The target here is the HTH iclR-type domain-containing protein from Caulobacteraceae, possibly just one domain of it, and the binder is a 92-residue helical minibinder. Every structure and every outcome below was computed by a structure prediction model; nothing was measured in an assay.

Target sequence: MSVGDQALEPNEKIAAIVTAELLLRIACSMNKEFGADYNGFIVYLTILATGVGRVFRADGFDPSVDPDLVGLVNAQGISRAGVSRTTGIPKETVRRKVEDLIARGLVRESSKDGSLKPNFEAPAPNFTDHIARNTISIRRFAHELRRHAGMEF
Starting design: SEKKEKEKKVLELFEEAAEEFAKGNFDKAIELFEEAEKKFDEPPSPSERFYFIFNMNVALFRLAVAFLERRINFKKTIRIVWKLLRIFLKYI

Folding the sequences together gives this model.
Amino acid sequence: MSVGDQALEPNEKIAAIVTAELLLRIACSMNKEFGADYNGFIVYLTILATGVGRVFRADGFDPSVDPDLVGLVNAQGISRAGVSRTTGIPKETVRRKVEDLIARGLVRESSKDGSLKPNFEAPAPNFTDHIARNTISIRRFAHELRRHAGMEF
Amino acid sequence: SEKKEKEKKVLELFEEAAEEFAKGNFDKAIELFEEAEKKFDEPPSPSERFYFIFNMNVALFRLAVAFLERRINFKKTIRIVWKLLRIFLKYI
């Protein structure tokens, strides 16, 4: 909560607690698949996001037809340097996390240029379900703020 | 084409926002997300909605981790979370 000299109003204290609960729920949402390896998950998400961005530019992508991102199979990859630049994670750490992700079958590397893509052919975290769970948590957060802190979003 | 140029600009803004977020420049990152949002179709296409929702999930996760790792104080974290979620709630 507050560590400084400033007191919070009662509704702000409730809002802070509800916000902290959301953040904890979000941070822990990947624990089943990644434990507390936040850098590993951020590296994985960055590789996924590049694929999603490339599919966004491709005509005909419709997540309602294939919510498990099958359309990303044709997406271009990202380099380890690109991941490091985007995430701010040091290149040496990115290299190790990518090696782990490849070993786990979550990421594959192109033999042509070394670019990284998600491995859509392997059992993998169902990222659509992850997004859906987070969406539920965010809606609950907004409801709790209204009900318990009298705040509108 | 004009459509492809718009899509290129949107992707560039999201990439820049991700980089600013990684530097801890959260207010700048949010401005870039909002700038990208302004370039969407009205209403946003299904791919635009999915791309936005996906990137908002990544940003929120990064913020949660930054908070847990004590790289951002609680009061600033709440302010940034609320700004981000006001945008995000429009899409969910």
């Amino acid at each position: 909560m507050s560590v400084g000299d400033q007191a919070l109003e009662p509704n702000e204290k409730i809002a802070a607690i509800v916000t902290a609960e959301l953040l904890l729920r979000i941070a822990c949402s990947m624990n089943k698949e990644f434990g507390a390896d936040y850098n590993g998950f951020i590296v994985y998400l960055t590789i996924l996001a590049t694929g999603v961005g490339r599919v966004f530019r491709a005509d005909g992508f419709d997540p309602s037809v294939d919510p498990d991102l099958v359309g990303l199979v044709n997406a271009q990859g990202i380099s380890r340097a690109g991941v490091s630049r985007t995430t701010g994670i040091p290149k040496e750490t990115v290299r190790r996390k990518v090696e782990d992700l490849i070993a786990r079958g979550l990421v594959r590397e192109s033999s042509k240029d070394g670019s990284l893509k998600p491995n859509f052919e392997a059992p993998a975290p169902n990222f659509t379900d992850h997004i859906a769970r987070n969406t539920i948590s965010i809606r609950r957060f907004a409801h709790e703020l209204r009900r318990h802190a009298g705040m509108e979003f | 084409s004009e459509k492809k140029e718009k899509e290129k600009k949107v992707l560039e803004l999201f990439e820049e926002a991700a980089e600013e977020f990684a530097k801890g420049n959260f207010d700048k990152a949010i401005e870039l997300f909002e700038e990208a949002e302004k370039k969407f179709d009205e209403p946003p296409s299904p791919s635009e909605r999915f791309y936005f929702i996906f990137n908002m999930n990544v940003a929120l996760f990064r913020l949660a981790v930054a908070f847990l790792e004590r790289r951002i104080n609680f009061k600033k974290t709440i302010r940034i979370v609320w700004k981000l979620l006001r945008i995000f709630l429009k899409y969910i």

In the starting design, helices 1, 3 and 4 of the binder faced the target. Helix 3 ran through the middle: Phe50, Tyr51 and Phe54 lay near the target's Val52 and Phe56, while Leu60, Phe61 and Ala64 sat over its Ile26 and Ala27. Helix 4 placed Trp82, Leu85 and Leu89 near the target's Ile138 and Phe153. Helix 1 covered Phe56 with Val10 and Leu11, and Lys3 formed a salt bridge with Asp59. At the C-terminal end, Ile92 touched Thr135, Ile138 and Arg139.

The first candidate was K3L + F50L + I78L, and it came out behind the starting design in the prediction. Leu3 lost the salt bridge to the target's Asp59. On helix 3, Leu50 kept Phe61 but let go of Val52 and Pro63, while Leu78 on helix 4 kept Thr19 and lost Ala16. The smaller, non-aromatic side chain at 50 probably covered less surface, though the three changes can't be separated.

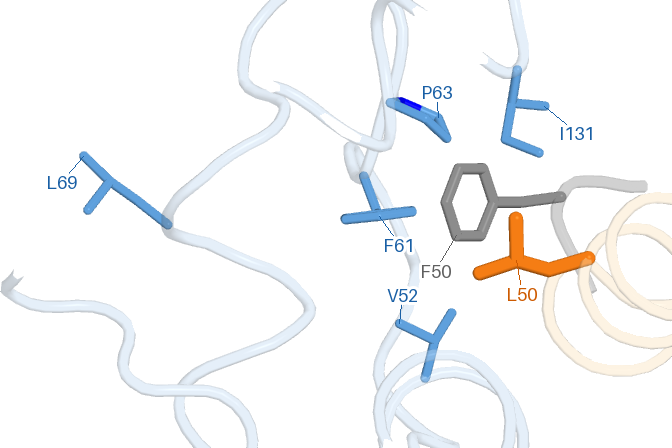
F50L, with the old side chain in gray, the new one in orange and the target's Val52, Phe61, Pro63, Leu69 and Ile131 in blue. Each close-up shows one of several predicted models, with close polar atoms joined by dashes; the description keeps to bonds found in a majority of the models.

Next was E7H + L60D + I92L, predicted to weaken binding by a large margin. The model could not place any of the three new residues reliably. Before, Leu60 in helix 3 had rested on the target's Ile26 and Ile138, and a charged Asp is likely a poor match for those greasy neighbors. What Leu92 contributed is unclear.

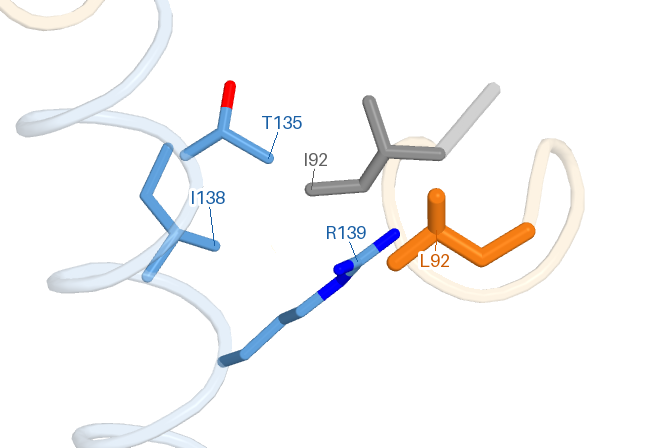
I92L near the target's Thr135, Ile138 and Arg139.

The candidate E7P + E19Q + R62G was predicted to be deleterious, too. Pro7 no longer touched the target's Phe56, and Gln19 gained a contact with Thr86. In helix 3, Arg62 had lain against Ile42 and Thr87, with its side chain hydrogen-bonded to the backbone of Thr87; Gly62 kept only a faint contact with Tyr38. Having no side chain, glycine could not replace those contacts, which may be part of the loss.

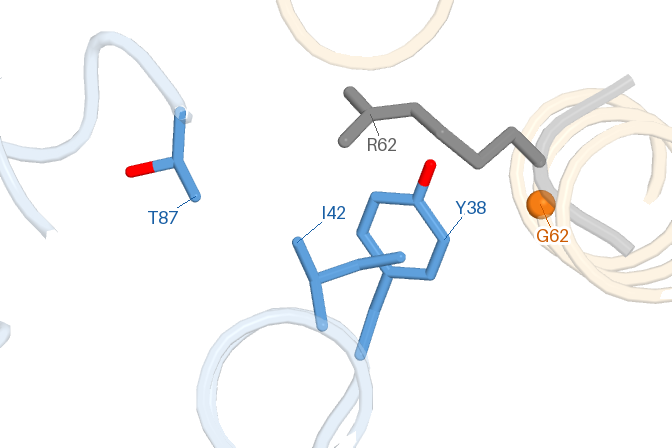
R62G near the target's Tyr38, Ile42 and Thr87.

With F61V + L89F + I92N, the complex was predicted to be destabilized. Val61 still reached the target's Met30, Phe41 and Ile42 but lost Ile26 and Ala27, as expected of a smaller side chain. Phe89, on helix 4, kept its old neighbors and added Arg139. Asn92 kept the hydrogen bond from its backbone to Arg139 but lost its side-chain packing.

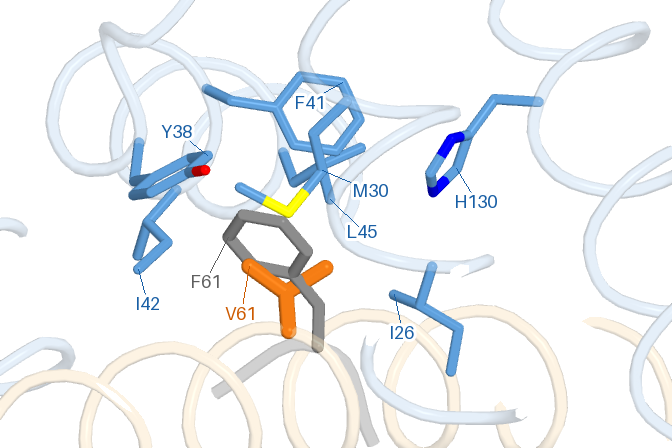
F61V near the target's Ile26, Met30, Tyr38, Phe41, Ile42, Leu45 and His130.

L11Y + F67R + L89Q came out far behind the working design in the prediction. On helix 1, Tyr11 held on to the target's Arg57 but dropped Gly53 and Phe56. Arg67 still touched Leu23. Gln89 formed a side-chain hydrogen bond to the backbone of Phe153, yet lost Ile138 and Ala142. Trading a greasy residue for a polar one at 89 probably cost more than that bond returned, but no single mutation can be blamed.

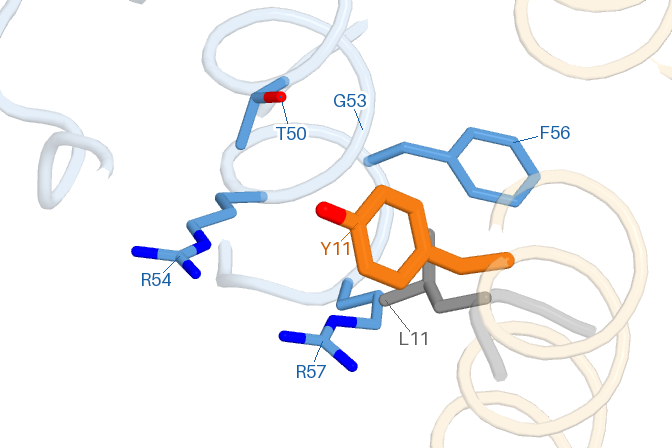
L11Y near the target's Thr50, Gly53, Arg54, Phe56 and Arg57.

The candidate E19K + Y51F + I92N was predicted to weaken binding. Phe51 in helix 3 kept the same target neighbors as Tyr51: Val52, Gly53 and Phe56. Lys19 gained Thr86, while Asn92 kept Thr135 and the backbone hydrogen bond to Arg139 but lost the packing on Ile138 and Arg139. That lost greasy contact may have mattered; the contacts at 51 explain nothing.

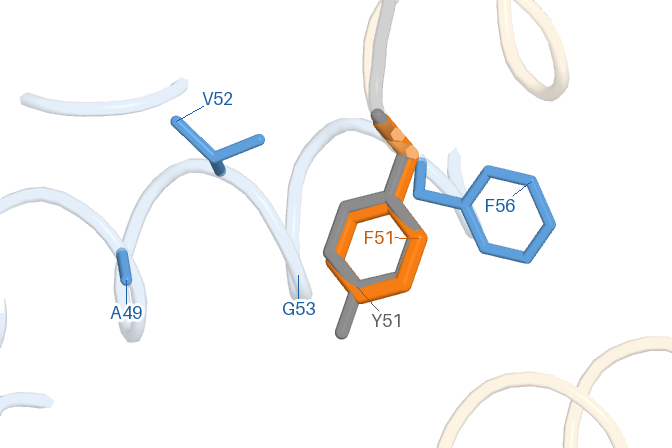
Y51F near the target's Ala49, Val52, Gly53 and Phe56.

A22N + Y51H + V65A was predicted to be strongly deleterious. Asn22 on helix 1 swapped the target's Thr87 for Thr86. His51 kept Phe56 but lost Val52 and Gly53, and the smaller Ala65 exchanged Tyr38 for Ile42. A more polar ring at 51 plausibly suited this hydrophobic patch less well, although the other two mutations may have contributed.

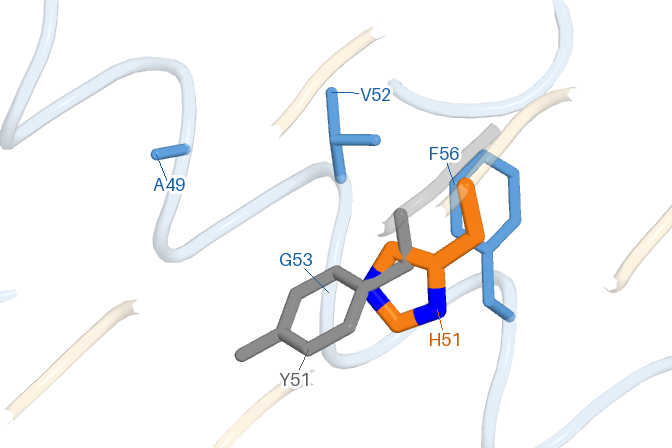
Y51H near the target's Ala49, Val52, Gly53 and Phe56.

E7S + A64V + L85I came out ahead in the prediction, and all three mutations were carried into the working design. Ser7 touched the target's Phe56 and Arg57, without the like charge that Glu7 had held near Asp59. Val64 in helix 3 kept Ile26 and Ala27 and traded Leu23 for Met30. Ile85 on helix 4 traded Phe153 for Leu22. Removing the charge clash is one plausible source of the gain, but the three were never separated.

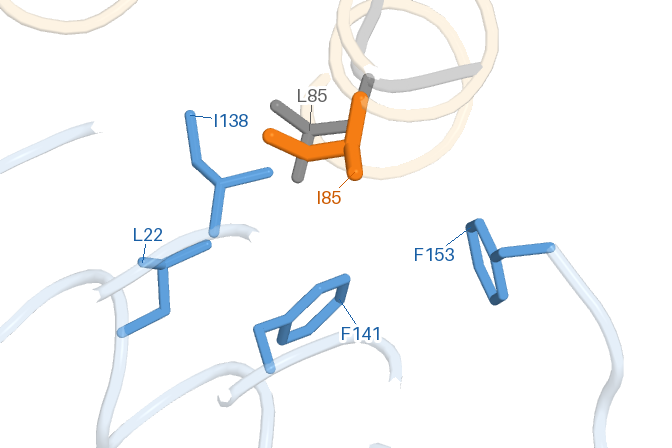
L85I near the target's Leu22, Ile138, Phe141 and Phe153.

On that new background, A18I + E19Q + V64Y was predicted to weaken binding severely. Ile18 and Gln19, both on helix 1, had little or nothing to hold. Tyr64 reached the target's Leu23 and Tyr38 but lost Ile26 and Met30. A bulky aromatic was probably too large for a spot that had taken valine, and contacts from neighboring Phe61 and Val65 disappeared as well.

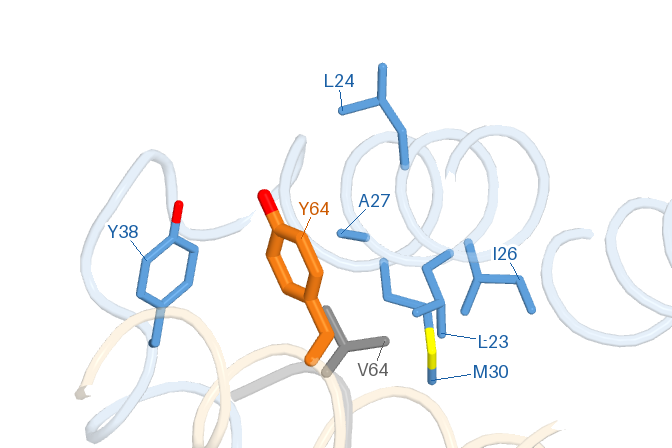
V64Y near the target's Leu23, Leu24, Ile26, Ala27, Met30 and Tyr38.

N55Y + F61N + E69Q was predicted to strengthen binding, and it became the working design. Tyr55 in helix 3 brushed the target's Ala49, Gly53 and Phe56, where Asn55 had touched nothing. Asn61 gave up Ile26 and Leu45 but kept Met30, Phe41 and His130, adding a hydrogen bond to His130. Gln69 hydrogen-bonded to Asn39. The new polar pairings may have offset the lost packing, which Val61 could not have done earlier.

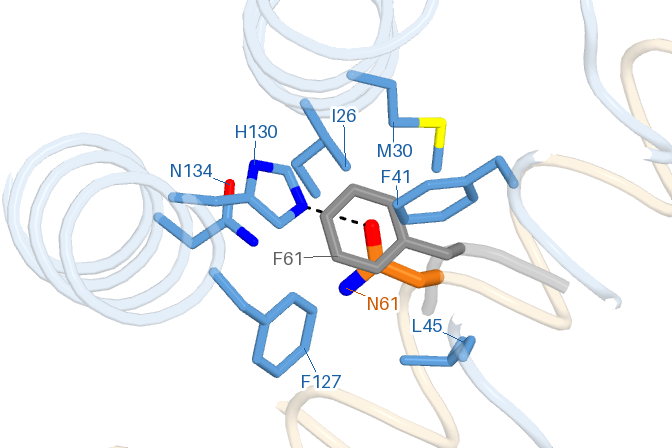
F61N near the target's Ile26, Met30, Phe41, Leu45, Phe127, His130 and Asn134.

F54H + Y55F + I92E was predicted to destabilize the complex greatly. Phe54 in helix 3 had been buried against the target's Leu48, Ala49, Val52 and Phe127; His54 only grazed Ile131. Phe55 lost its light contacts. Glu92 made a salt bridge with Arg139 but lost Thr135 and Ile138. Replacing a large greasy ring with a more polar one at 54 is a likely contributor.

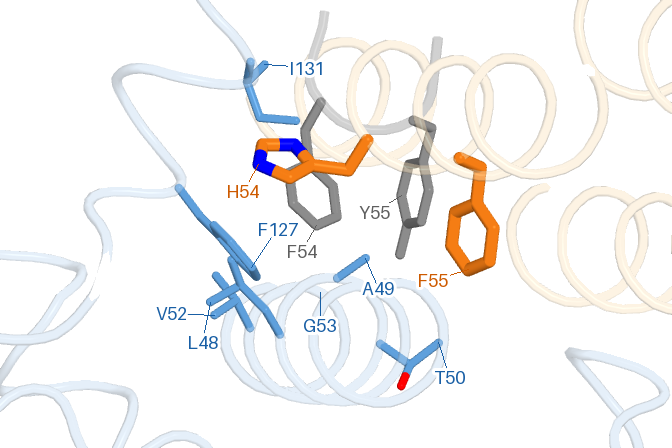
F54H and Y55F near the target's Leu48, Ala49, Thr50, Val52, Gly53, Phe127 and Ile131.

K8R + V65E + I78K was predicted to be neutral, so the working design stayed as it was. On helix 1, Arg8 gained side-chain hydrogen bonds to the backbone of the target's Phe56, Arg57 and Ala58. Glu65 lost Met30 and Tyr38, and Lys78 swapped Ala16 for Ala15 while keeping Thr19. Gains at 8 may have balanced losses elsewhere.

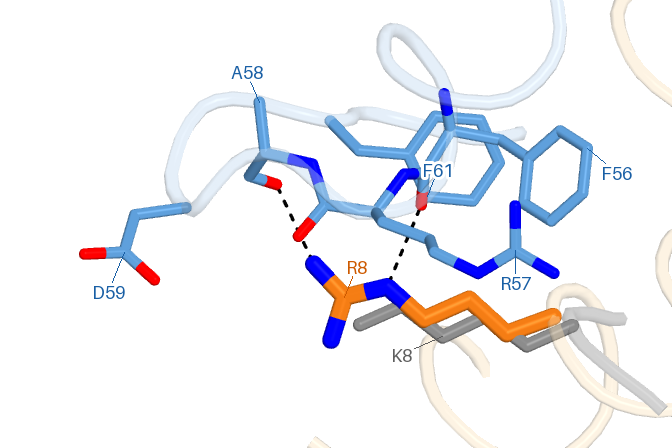
K8R near the target's Phe56, Arg57, Ala58, Asp59 and Phe61.

The candidate Y55E + L60F + F74G came out behind in the prediction. Glu55 kept only a slight contact with the target's Ala49, and Phe60 moved from Ile26 to Ile138. On helix 4, Phe74 had covered Ala16, Ala20 and Leu23, whereas Gly74 touched nothing. Losing that whole side chain likely hurt, though its share is unknown.

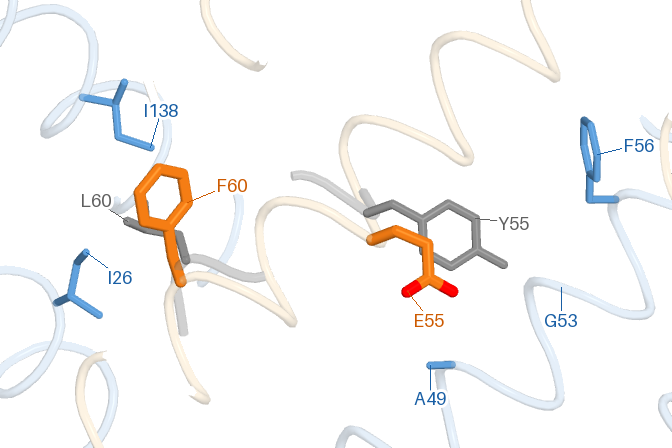
L60F and Y55E near the target's Ile26, Ala49, Gly53, Phe56 and Ile138.

L60M + F67Y + I92F was predicted to be highly deleterious. Met60 kept the target's Ile26, but Tyr67 lost Leu23. Phe92 retained the backbone hydrogen bond to Arg139 while losing Thr135 and Ile138, so the larger ring probably fitted poorly there. Tyr51 also lost contacts with Val52 and Phe56.

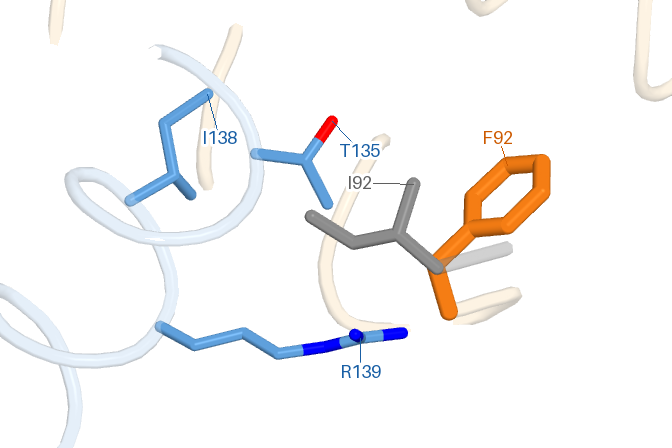
I92F near the target's Thr135, Ile138 and Arg139.

K4L + E19S + I85F made essentially no difference in the prediction, and the working design was kept. Leu4 on helix 1 lost a side-chain hydrogen bond to the backbone of the target's Asp59 but gained Pro63. Ser19 changed little. Phe85 kept Leu22, Ile138 and Phe141 and lost Phe153; its similar greasy character may explain the small effect.

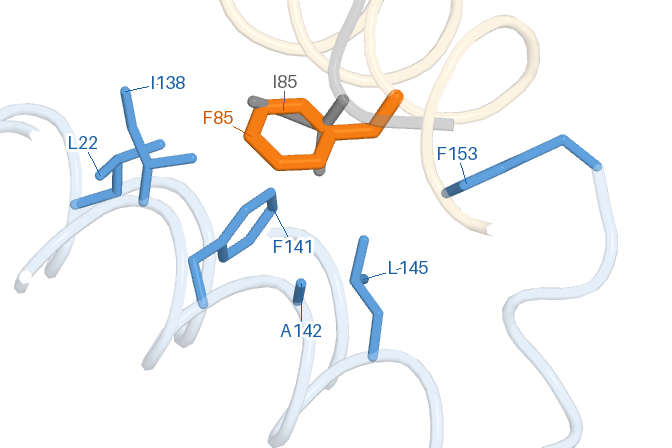
I85F near the target's Leu22, Ile138, Phe141, Ala142, Leu145 and Phe153.

K8Y + F40M + W82F was predicted to be beneficial, and its mutations were carried forward. Tyr8 touched the target's Phe56 and Phe61, and its side chain hydrogen-bonded to the backbone of Phe61. Met40, in a loop, met nothing, as Phe40 had. Phe82 lost Trp82's hydrogen bond to Thr19 but kept Ala15, Phe141, Met151 and Phe153, adding Val3 and Leu145. Aromatic packing at 8 and 82 may account for the gain.

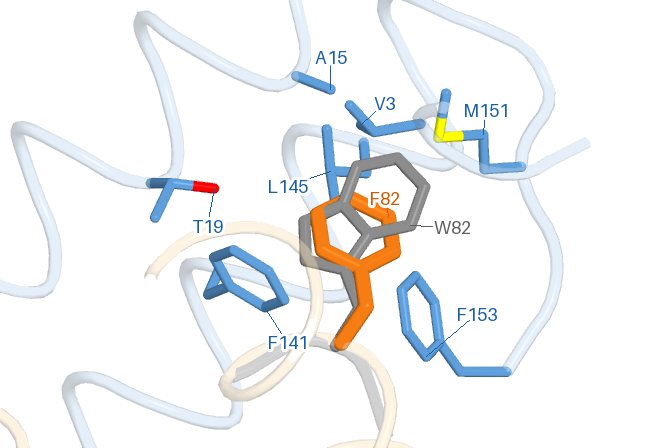
W82F near the target's Val3, Ala15, Thr19, Phe141, Leu145, Met151 and Phe153.

That last candidate is the overall best, predicted to bind far more strongly than the starting design.

Final design: SEKKEKSYKVLELFEEAAEEFAKGNFDKAIELFEEAEKKMDEPPSPSERFYFIFYMNVALNRLVVAFLQRRINFKKTIRIVFKLIRIFLKYI

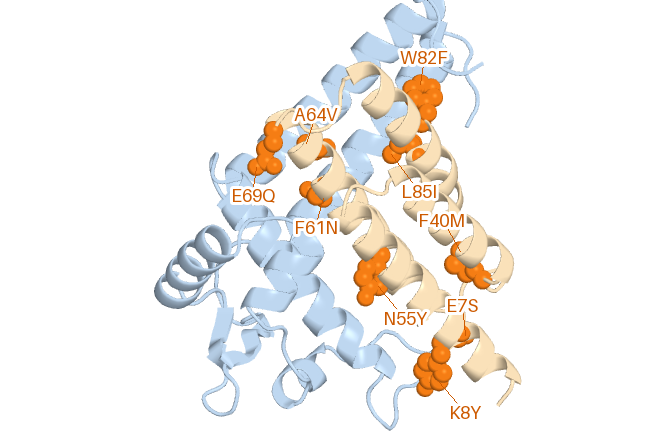
The whole final complex, with the target in pale blue, the binder in pale orange and the side chains that differ from the start as orange spheres.

What does this target want from a binder? The predictions favor a greasy helix 3: aromatics at 50, 51 and 54 against the target's Val52 and Phe56 region, leucine at 60, and a mid-sized valine at 64 over Ile26 and Met30. Position 61 is the exception, where asparagine, paired with His130, was part of a gain and valine part of a loss. On helix 4, they favor Phe74, an aromatic at 82, a greasy residue at 85 and leucine at 89. On helix 1, Leu11 and Tyr8 suit the surface around Phe56 and Phe61, and serine at 7 looks safer than glutamate, histidine or proline.

Ile92 is worth keeping: leucine, asparagine, glutamate and phenylalanine all appeared in candidates that came out behind, even where the bond to Arg139 survived. The predictions also advise against a charge at 60, histidine at 51 or 54, and tyrosine at 64. Since mutations always came in threes, these are leanings, not isolated effects.